Antibody design against an oxidoreductase-like domain-containing protein, one variant at a time

The target is an oxidoreductase-like domain-containing protein from Trichosporonaceae, and the sequence used here may be one domain of it.

Target sequence: MTNLPPVDEDHARDWIFEYSEAKRMAPYRANVILEKALLDTQPAPPDEDECCGSSCCPCVLDLWREEVAVWKAVRDGTSVETLAARKNFKS

Starting antibody, heavy chain (HC) and light chain (LC) variable domains, each numbered sequentially from its first residue: VH: QVQLVQSGAEVKKPGASVKVSCKASGYTSKYPYMHWVRQAPGQGLEWMGTISTYSGIANYAQKFQGRVSMTRDTSTSTVYMELSSLRYEDTAVYYCARPYFGLYDDDGNPVINALDYWGQGTLVTVSS VL: QSVLTQPASVSGSPGQSITISCTGTSSDILAYGVVSWYQQHPGKAPKLMIYEDSKRASGVSSRFSGSKSGNTASLTISGLQAEDEADYYCFSEFSLDYAVFGGGTKLTVL

Computed backbone of the complex, before any changes:
């Protein structure tokens, strides 16, 4: 568990909206990221066996890693530009 | 209460352009996307693209790339869709429609990730 | 042609239940997205019925339900009534520059 300050909802909304436009993200995915970013704790990891391994869909672990990265970024002052430049969220 | 009011019906000749307006009234969200959807007579709904009224960045369906332009005027809460090089098959009703982004809107209502507000539609007829 | 396939028409009698399907033409296209459903009566703008696969829009009868399993979304209407006769469309937004409606399904109540 990361011991970061509580998030400001208005800051998180603005940050995540800009991030979603930079990534050309579907609005539903952006809303999921926002919902999780507002939680008091980092998003919990999914079961690894839920990853389909299909080339046509992102792995649930990659989705989760992005959610964690955004959760931290809206709290620690990481810029949208810094996180949006990251090519992927694979381990 | 969000209302979307579109400009009136238009008749155009082939090769001309049409510009349809969509004015939002009521409180507007910080993150309004506006979608444009058309429907030819007796046909299904066809997604044309989206504009962010916040950034002004538009995203177009591949079918319309090069013929469609979406713009906004923040001072009047109005978005525009312009379709150029009109053909007979562009005869359709054109709708604006919008979802909200975020958990709750400015009124505290849950945001719906779907097209929950629609304009009344604008008939564009292309004929000689 | 849409990448979301719906039957062209379905019919049912008053009081019965019917299901309208919406299937991606390639595998997994709907597996990680969400689907919404729209009802359209002649001459009217579409009305949102179901969003995020299974959530009812405000004011929509509990007779309408949605589900999604794998690459197929379904709209089920129970207790059919004459006013349910309309066109129904599924819709999915895959990115900011790629969204699509299904081809539409005409529901007839006999």
């Amino acid at each position: 568990m990361t011991n970061l300050p509580p998030v400001d909802e208005d800051h998180a909304r603005d940050w995540i909206f800009e991030y979603s436009e930079a990534k050309r993200m579907a609005p539903y995915r952006a809303n999921v990221i926002l919902e999780k970013a507002l939680l008091d704790t980092q998003p919990a990891p999914p079961d690894e066996d839920e990853c389909c391994g299909s080339s046509c869909c992102p792995c649930v672990l990659d989705l989760w890693r992005e959610e964690v990265a955004v959760w931290k970024a809206v709290r620690d002052g990481t810029s949208v530009e810094t996180l949006a430049a990251r090519k992927n969220f694979k381990s | 209460q969000v209302q979307l009011v579109q400009s009136g019906a238009e008749v155009k000749k082939p090769g001309a352009s049409v510009k349809v307006s969509c004015k939002a009234s009521g409180y507007t969200s910080k993150y309004p996307y506006m979608h444009w959807v058309r429907q030819a007579p007796g046909q299904g709904l066809e997604w044309m693209g989206t504009i962010s009224t916040y950034s002004g960045i538009a995203n177009y369906a591949q079918k319309f790339q090069g013929r469609v332009s979406m713009t906004r005027d923040t001072s009047t809460s109005t978005v525009y869709m312009e379709l150029s090089s009109l053909r007979y098959e562009d005869t359709a009703v054109y709708y604006c429609a919008r979802p909200y982004f975020g958990l709750y809107d400015d009124d505290g209502n849950p945001v719906i990730n779907a097209l929950d507000y629609w304009g009344q539609g604008t008939l564009v007829t292309v004929s000689s | 042609q849409s990448v979301l396939t719906q039957p062209a028409s379905v019919s049912g009698s008053p009081g019965q239940s019917i299901t309208i399907s919406c299937t991606g033409t390639s595998s997994d296209i709907l597996a990680y997205g969400v689907v919404s459903w729209y009802q359209q009566h002649p001459g009217k703008a579409p009305k949102l019925m179901i969003y995020e696969d299974s959530k009812r829009a405000s004011g929509v009868s509990s007779r309408f339900s949605g589900s999604k399993s794998g690459n197929t979304a379904s709209l089920t209407i129970s207790g059919l009534q004459a006013e349910d006769e309309a066109d129904y469309y599924c819709f999915s937004e895959f990115s900011l520059d790629y969204a699509v409606f299904g081809g539409g399904t005409k529901l007839t109540v006999l």

Every structure and every verdict on binding below is computed by structure prediction; none has been measured.

The first variant joins Y31R in HC to L96M in LC, and it is predicted to bind far more weakly than the working design, which stays as it was. Y31, in CDR-H1, lies against the target's R13 and F17 and hydrogen-bonds to its D14. L96, in CDR-L3, rests on the target's R24 and P27. The model gives no reliable placement for either new residue. Arginine gives up the aromatic ring and brings a positive charge close to the target's R13, which may be part of the trouble, though the two mutations cannot be separated.

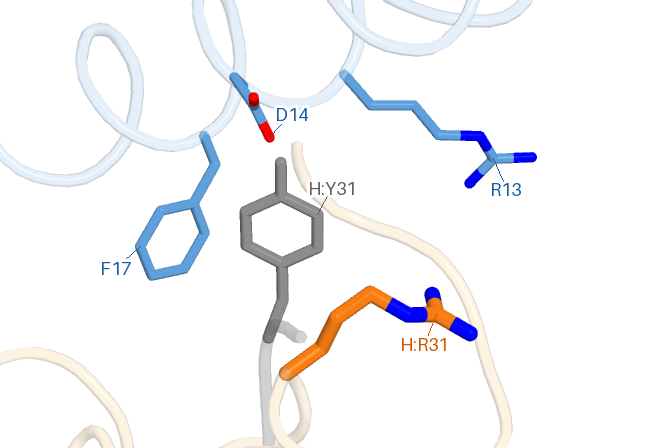
HC Y31R laid onto the earlier design's pose, with the old side chain gray, the new one orange and the target's R13, D14 and F17 blue. Each close-up shows one of several predicted models, with close polar atoms joined by dashes; the description keeps to bonds found in a majority of the models.

Next, HC Y31F + LC Y32D is a much poorer predicted binder, so neither mutation is kept. Phenylalanine keeps the ring of Y31 but lacks the hydroxyl, so its side chain can no longer hydrogen-bond to the target's D14. In CDR-L1, Y32 sits against the target's C57, and aspartate replaces that aromatic surface with a small charged group. Either loss could matter; the variant does not say which one does, and its interface is not modelled with confidence.

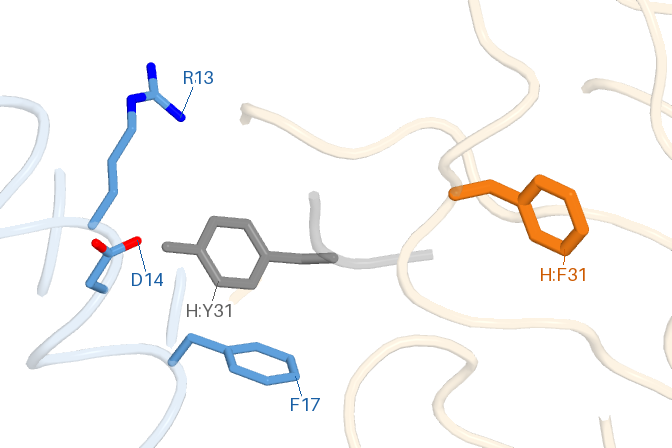
HC Y31F laid onto the earlier design's pose, with the target's R13, D14 and F17.

HC Y31W + HC L103R is predicted to impair binding badly, and the working design stands. Tryptophan at 31 is still aromatic but bulkier, and it lacks tyrosine's hydroxyl. L103, in CDR-H3, nestles against the target's L34, E35 and L38. Arginine there could in principle attract E35, but it puts a charge beside two leucines, a plausible cost. No dependable contacts are modelled for either replacement.

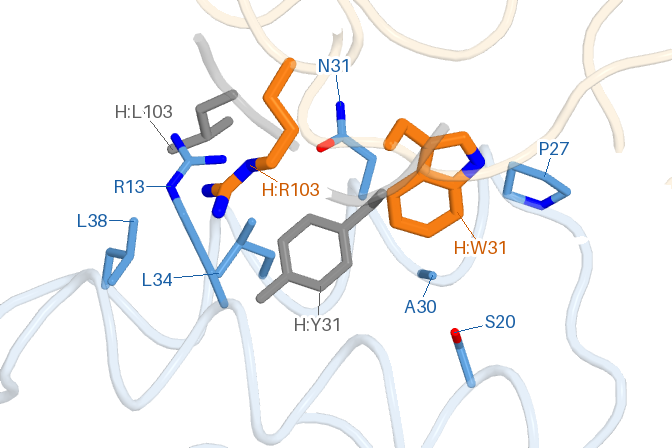
HC Y31W and HC L103R laid onto the earlier design's pose, with the target's R13, S20, P27, A30, N31, L34 and L38.

With HC G102D + LC F94L, predicted binding again becomes much weaker, and the design is left unchanged. G102, in CDR-H3, uses its backbone to hydrogen-bond to the target's N31. Aspartate still has a backbone, so the bond is not ruled out by chemistry alone, but any side chain here takes up space that glycine leaves empty. F94, in CDR-L3, has only a slight contact with the target's A26, so its change to leucine offers little by way of explanation.

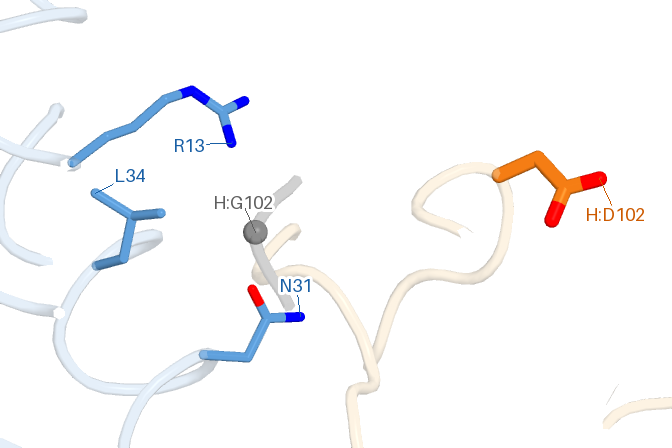
HC G102D laid onto the earlier design's pose, with the target's R13, N31 and L34.

The variant HC F101D + LC V34L is a far poorer predicted binder, and it is set aside. F101, in CDR-H3, lies on the target's F17 and A30, both nonpolar. Aspartate is small and charged, a poor match for that surface, which is a likely though unproven reason for the fall. V34, in CDR-L1, rests on the target's Y28, and leucine is a modest enlargement of the same nonpolar kind. The new contacts are not predicted reliably.

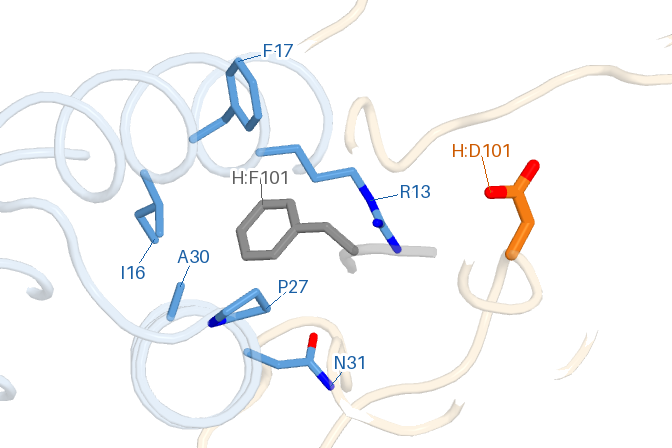
HC F101D laid onto the earlier design's pose, with the target's R13, I16, F17, P27, A30 and N31.

LC D28I + LC V34W, both in CDR-L1, is predicted to bind much more weakly, so the working design does not change. D28 sits against the target's C56, and V34 against its Y28. Isoleucine removes a charge, while tryptophan is far larger than valine and may not fit the space beside Y28. That is only an inference, since the model settles on no clear position for either residue.

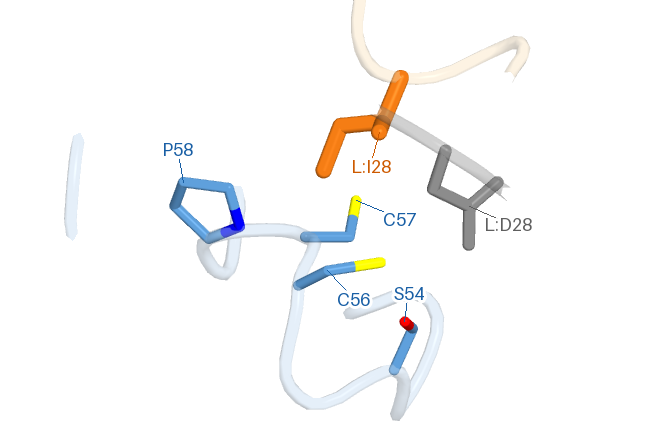
LC D28I, with the target's S54, C56, C57 and P58.

HC Y54F + LC V34Y also comes out as a much weaker predicted binder and is not carried forward. Y54, in CDR-H2, lies against the target's F17, and phenylalanine would seem able to do the same, so the old contacts do not account for a drop at that position. At 34, tyrosine is again much bulkier than the valine that meets the target's Y28. Size may be the problem, but the pairing leaves this open.

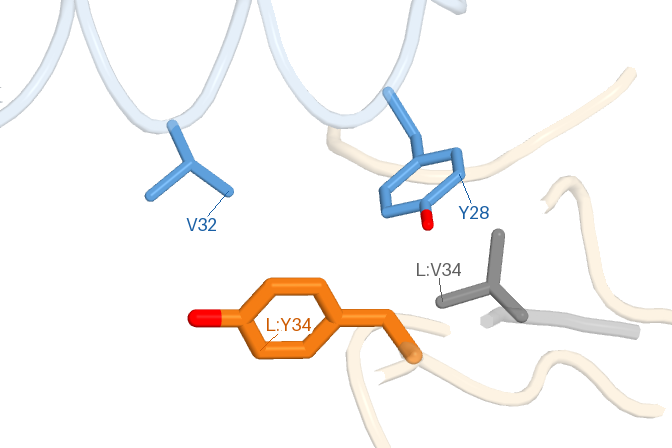
LC V34Y, with the target's Y28 and V32.

Changing HC L103H + LC F94M is predicted to impair binding severely, and the original residues stay. Histidine is more polar than the leucine that sits among the target's L34, E35 and L38, so it probably suits the two leucines less well. F94 has little contact to lose, and methionine is also nonpolar. Neither new side chain is placed with any certainty.

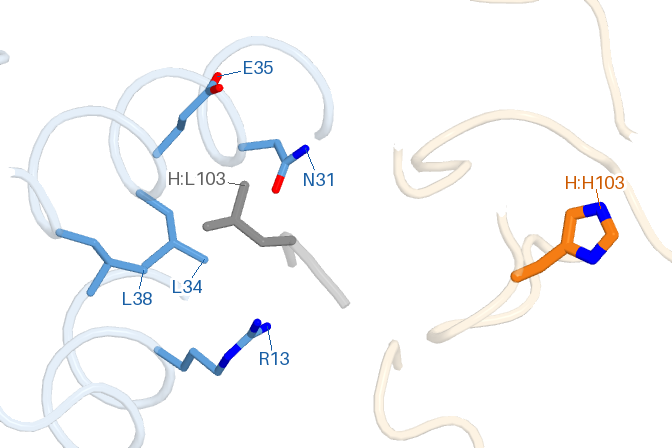
HC L103H laid onto the earlier design's pose, with the target's R13, N31, L34, E35 and L38.

HC Y31R + LC S95A is another much poorer predicted binder, leaving the working design in place. Y31R now appears with a different partner. As before, arginine replaces the tyrosine that meets the target's R13 and F17 and hydrogen-bonds to D14, and its charge is like that of R13. S95, in CDR-L3, only grazes the target's R24 and A26, so its loss of a hydroxyl looks the less likely cause, though it is not excluded.

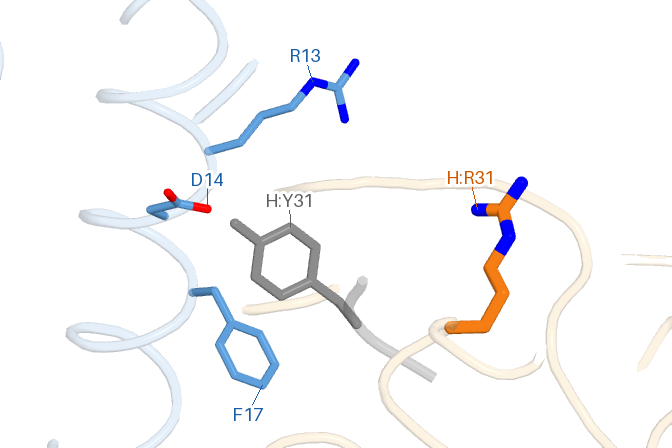
HC Y31R laid onto the earlier design's pose, with the target's R13, D14 and F17.

HC Y33N + HC S55P is predicted to bind far more weakly, and both residues revert. Y33, in CDR-H1, lies against the target's F17 and P27 and hydrogen-bonds to its E21; S55, in CDR-H2, also hydrogen-bonds to E21. Asparagine has no ring to cover F17 and P27, and proline's side chain cannot hydrogen-bond. The two mutations therefore threaten the same corner of the interface, and their effects cannot be told apart.

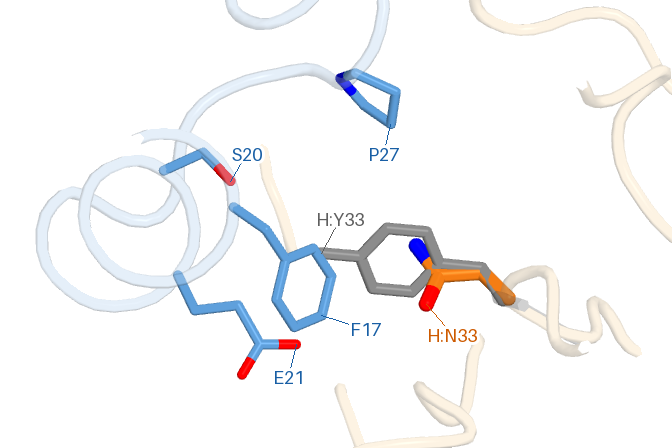
HC Y33N laid onto the earlier design's pose, with the target's F17, S20, E21 and P27.

HC G102A + LC L96K is likewise a much weaker predicted binder, and is dropped. Alanine adds only a methyl group to the glycine whose backbone bonds to the target's N31, so the contacts give no firm reason for a loss there. Lysine at 96 places a positive charge near the target's R24, where leucine had offered a nonpolar surface to R24 and P27. Repulsion is a reasonable guess, no more.

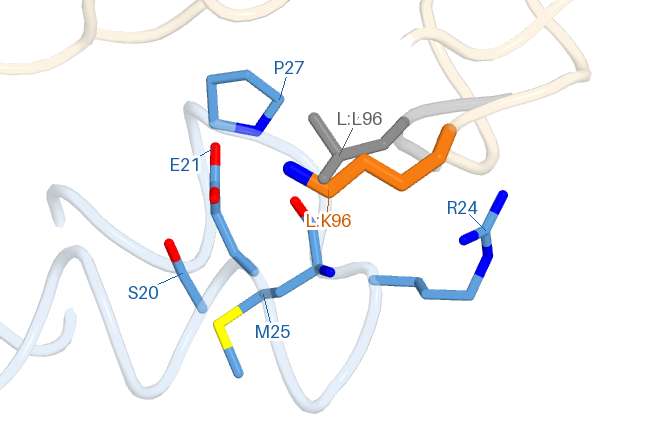
LC L96K laid onto the earlier design's pose, with the target's S20, E21, R24, M25 and P27.

HC K30R + HC Y31F, neighbors in CDR-H1, is predicted to impair binding by a wide margin, so the working design is retained. K30 forms a salt bridge with the target's D14, and arginine keeps the positive charge that this needs. Y31F again removes the hydroxyl involved in the hydrogen bond to D14. That loss is the plainer suspect, but no variant tests it alone.

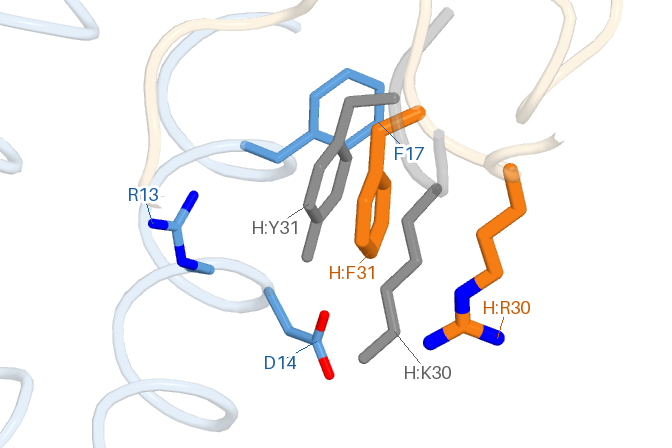
HC Y31F and HC K30R laid onto the earlier design's pose, with the target's R13, D14 and F17.

HC S52D + LC E93G is a far poorer predicted binder and goes no further. S52, in CDR-H2, hydrogen-bonds to the target's E21. Aspartate sets a negative charge against that glutamate, so repulsion probably contributes. E93, in CDR-L3, rests on the target's P27, and glycine has no side chain with which to do so.

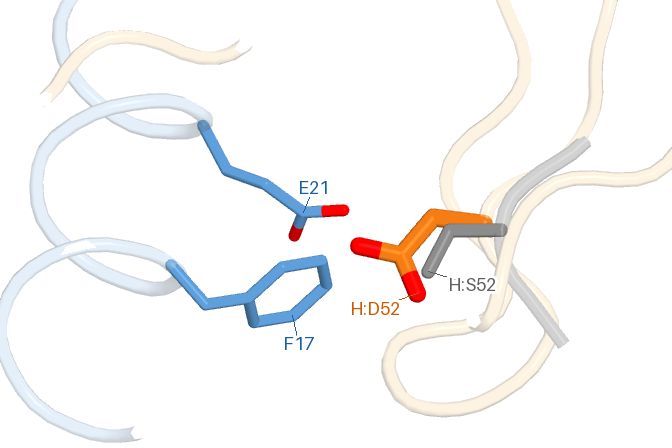
HC S52D laid onto the earlier design's pose, with the target's F17 and E21.

HC G102M + LC Y32I is predicted to bind much more weakly, and the working design remains as it was. Methionine puts a long side chain where glycine's backbone meets the target's N31, and may crowd it. Isoleucine at 32 stays nonpolar but loses the aromatic ring that lies against the target's C57. The computed pose is too uncertain to show which change matters.

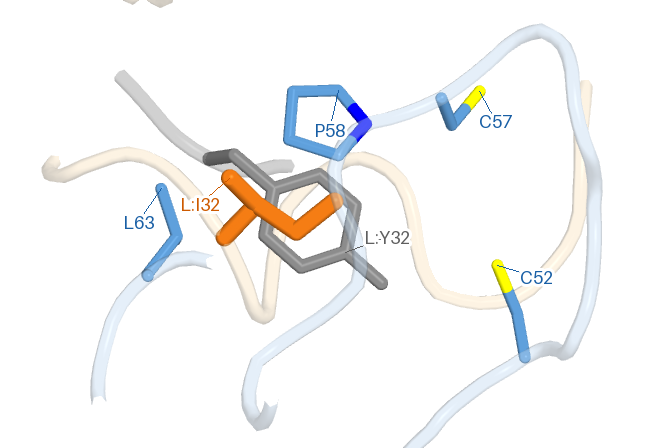
LC Y32I, with the target's C52, C57, P58 and L63.

LC Y32H + LC G33V, adjacent in CDR-L1, is predicted to bind more tightly, and both mutations enter the working design. Y32 had rested on the target's C57; H32 lies against P58 instead. Residue 33 has no lasting contact with the target before or after. Elsewhere, LC L96 gains contact with the target's E21, while HC Y33 loses its contact with P27. Histidine's smaller, more polar ring may suit this spot, but a share for G33V cannot be excluded.

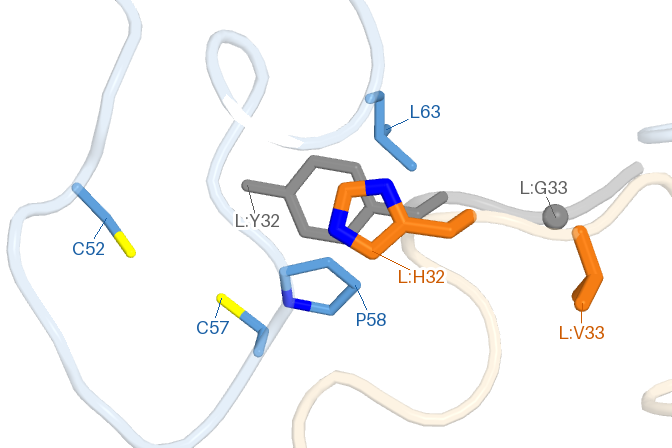
LC Y32H and LC G33V, with the target's C52, C57, P58 and L63.

HC Y54L + HC P99Y, made on that updated design, is a better predicted binder, and both mutations are carried forward. Y54 by now has only a faint contact with the target's D14, whereas L54 settles against F17, nonpolar against nonpolar. P99, in CDR-H3, touches nothing steadily; Y99 lies on the target's P27, and HC Y33 regains its own contact there. In exchange, the hydrogen bond from HC N59 to R24 and the contact of LC E93 with P27 disappear. The added nonpolar and aromatic contact plausibly outweighs these losses, though credit cannot be divided between the two.

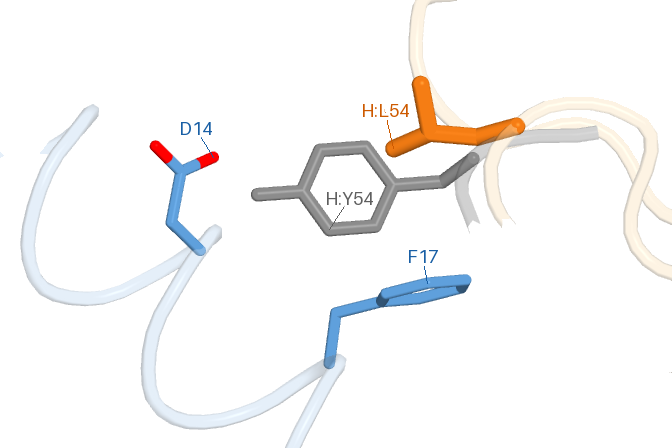
HC Y54L, with the target's D14 and F17.

This last variant is the overall best, carrying LC Y32H + LC G33V + HC Y54L + HC P99Y, and it is predicted to bind far more tightly than the starting antibody, although its modelled interface is only moderately certain.

Final antibody, HC and LC: VH: QVQLVQSGAEVKKPGASVKVSCKASGYTSKYPYMHWVRQAPGQGLEWMGTISTLSGIANYAQKFQGRVSMTRDTSTSTVYMELSSLRYEDTAVYYCARYYFGLYDDDGNPVINALDYWGQGTLVTVSS VL: QSVLTQPASVSGSPGQSITISCTGTSSDILAHVVVSWYQQHPGKAPKLMIYEDSKRASGVSSRFSGSKSGNTASLTISGLQAEDEADYYCFSEFSLDYAVFGGGTKLTVL

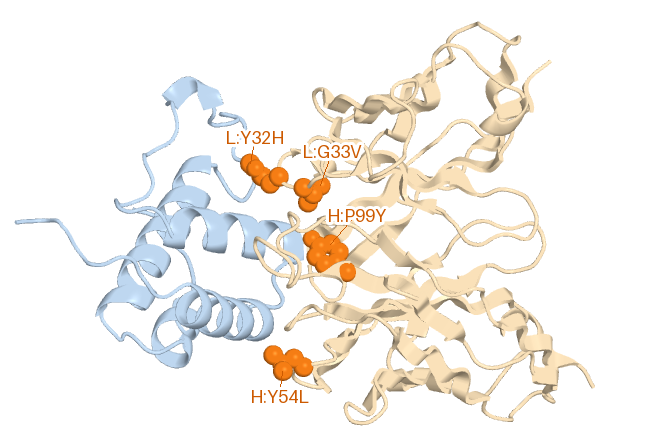
The whole final complex, with the target pale blue, the binder pale orange and the side chains that differ from the start shown as orange spheres.

Taken together, the predictions favor a binder that covers the target's F17 and P27 with aromatic and nonpolar side chains: HC Y31, Y33, L54, Y99 and F101. They favor keeping tyrosine at HC 31, where arginine, phenylalanine and tryptophan all appear in failed variants, and a positive charge at HC 30 to pair with D14. HC L103 should stay nonpolar against L34 and E35, and HC G102 is best left as glycine, since aspartate, alanine and methionine all accompany losses, even if the contacts do not fully say why. HC S55 supplies a hydrogen bond to E21, and an added negative charge near that residue looks unwise.

On the light chain, the predictions favor histidine at 32, which contacts P58 and L63 and hydrogen-bonds to the backbone of P58, and a small valine at 34 beside Y28. L96 works as a nonpolar residue near R24 and P27, while D97 offers R24 the opposite charge. What to avoid is charge placed against the nonpolar patches, or like charge beside R13, R24 or E21. Because every variant changes two residues at once, each of these lessons is a lead to test singly, not a settled rule.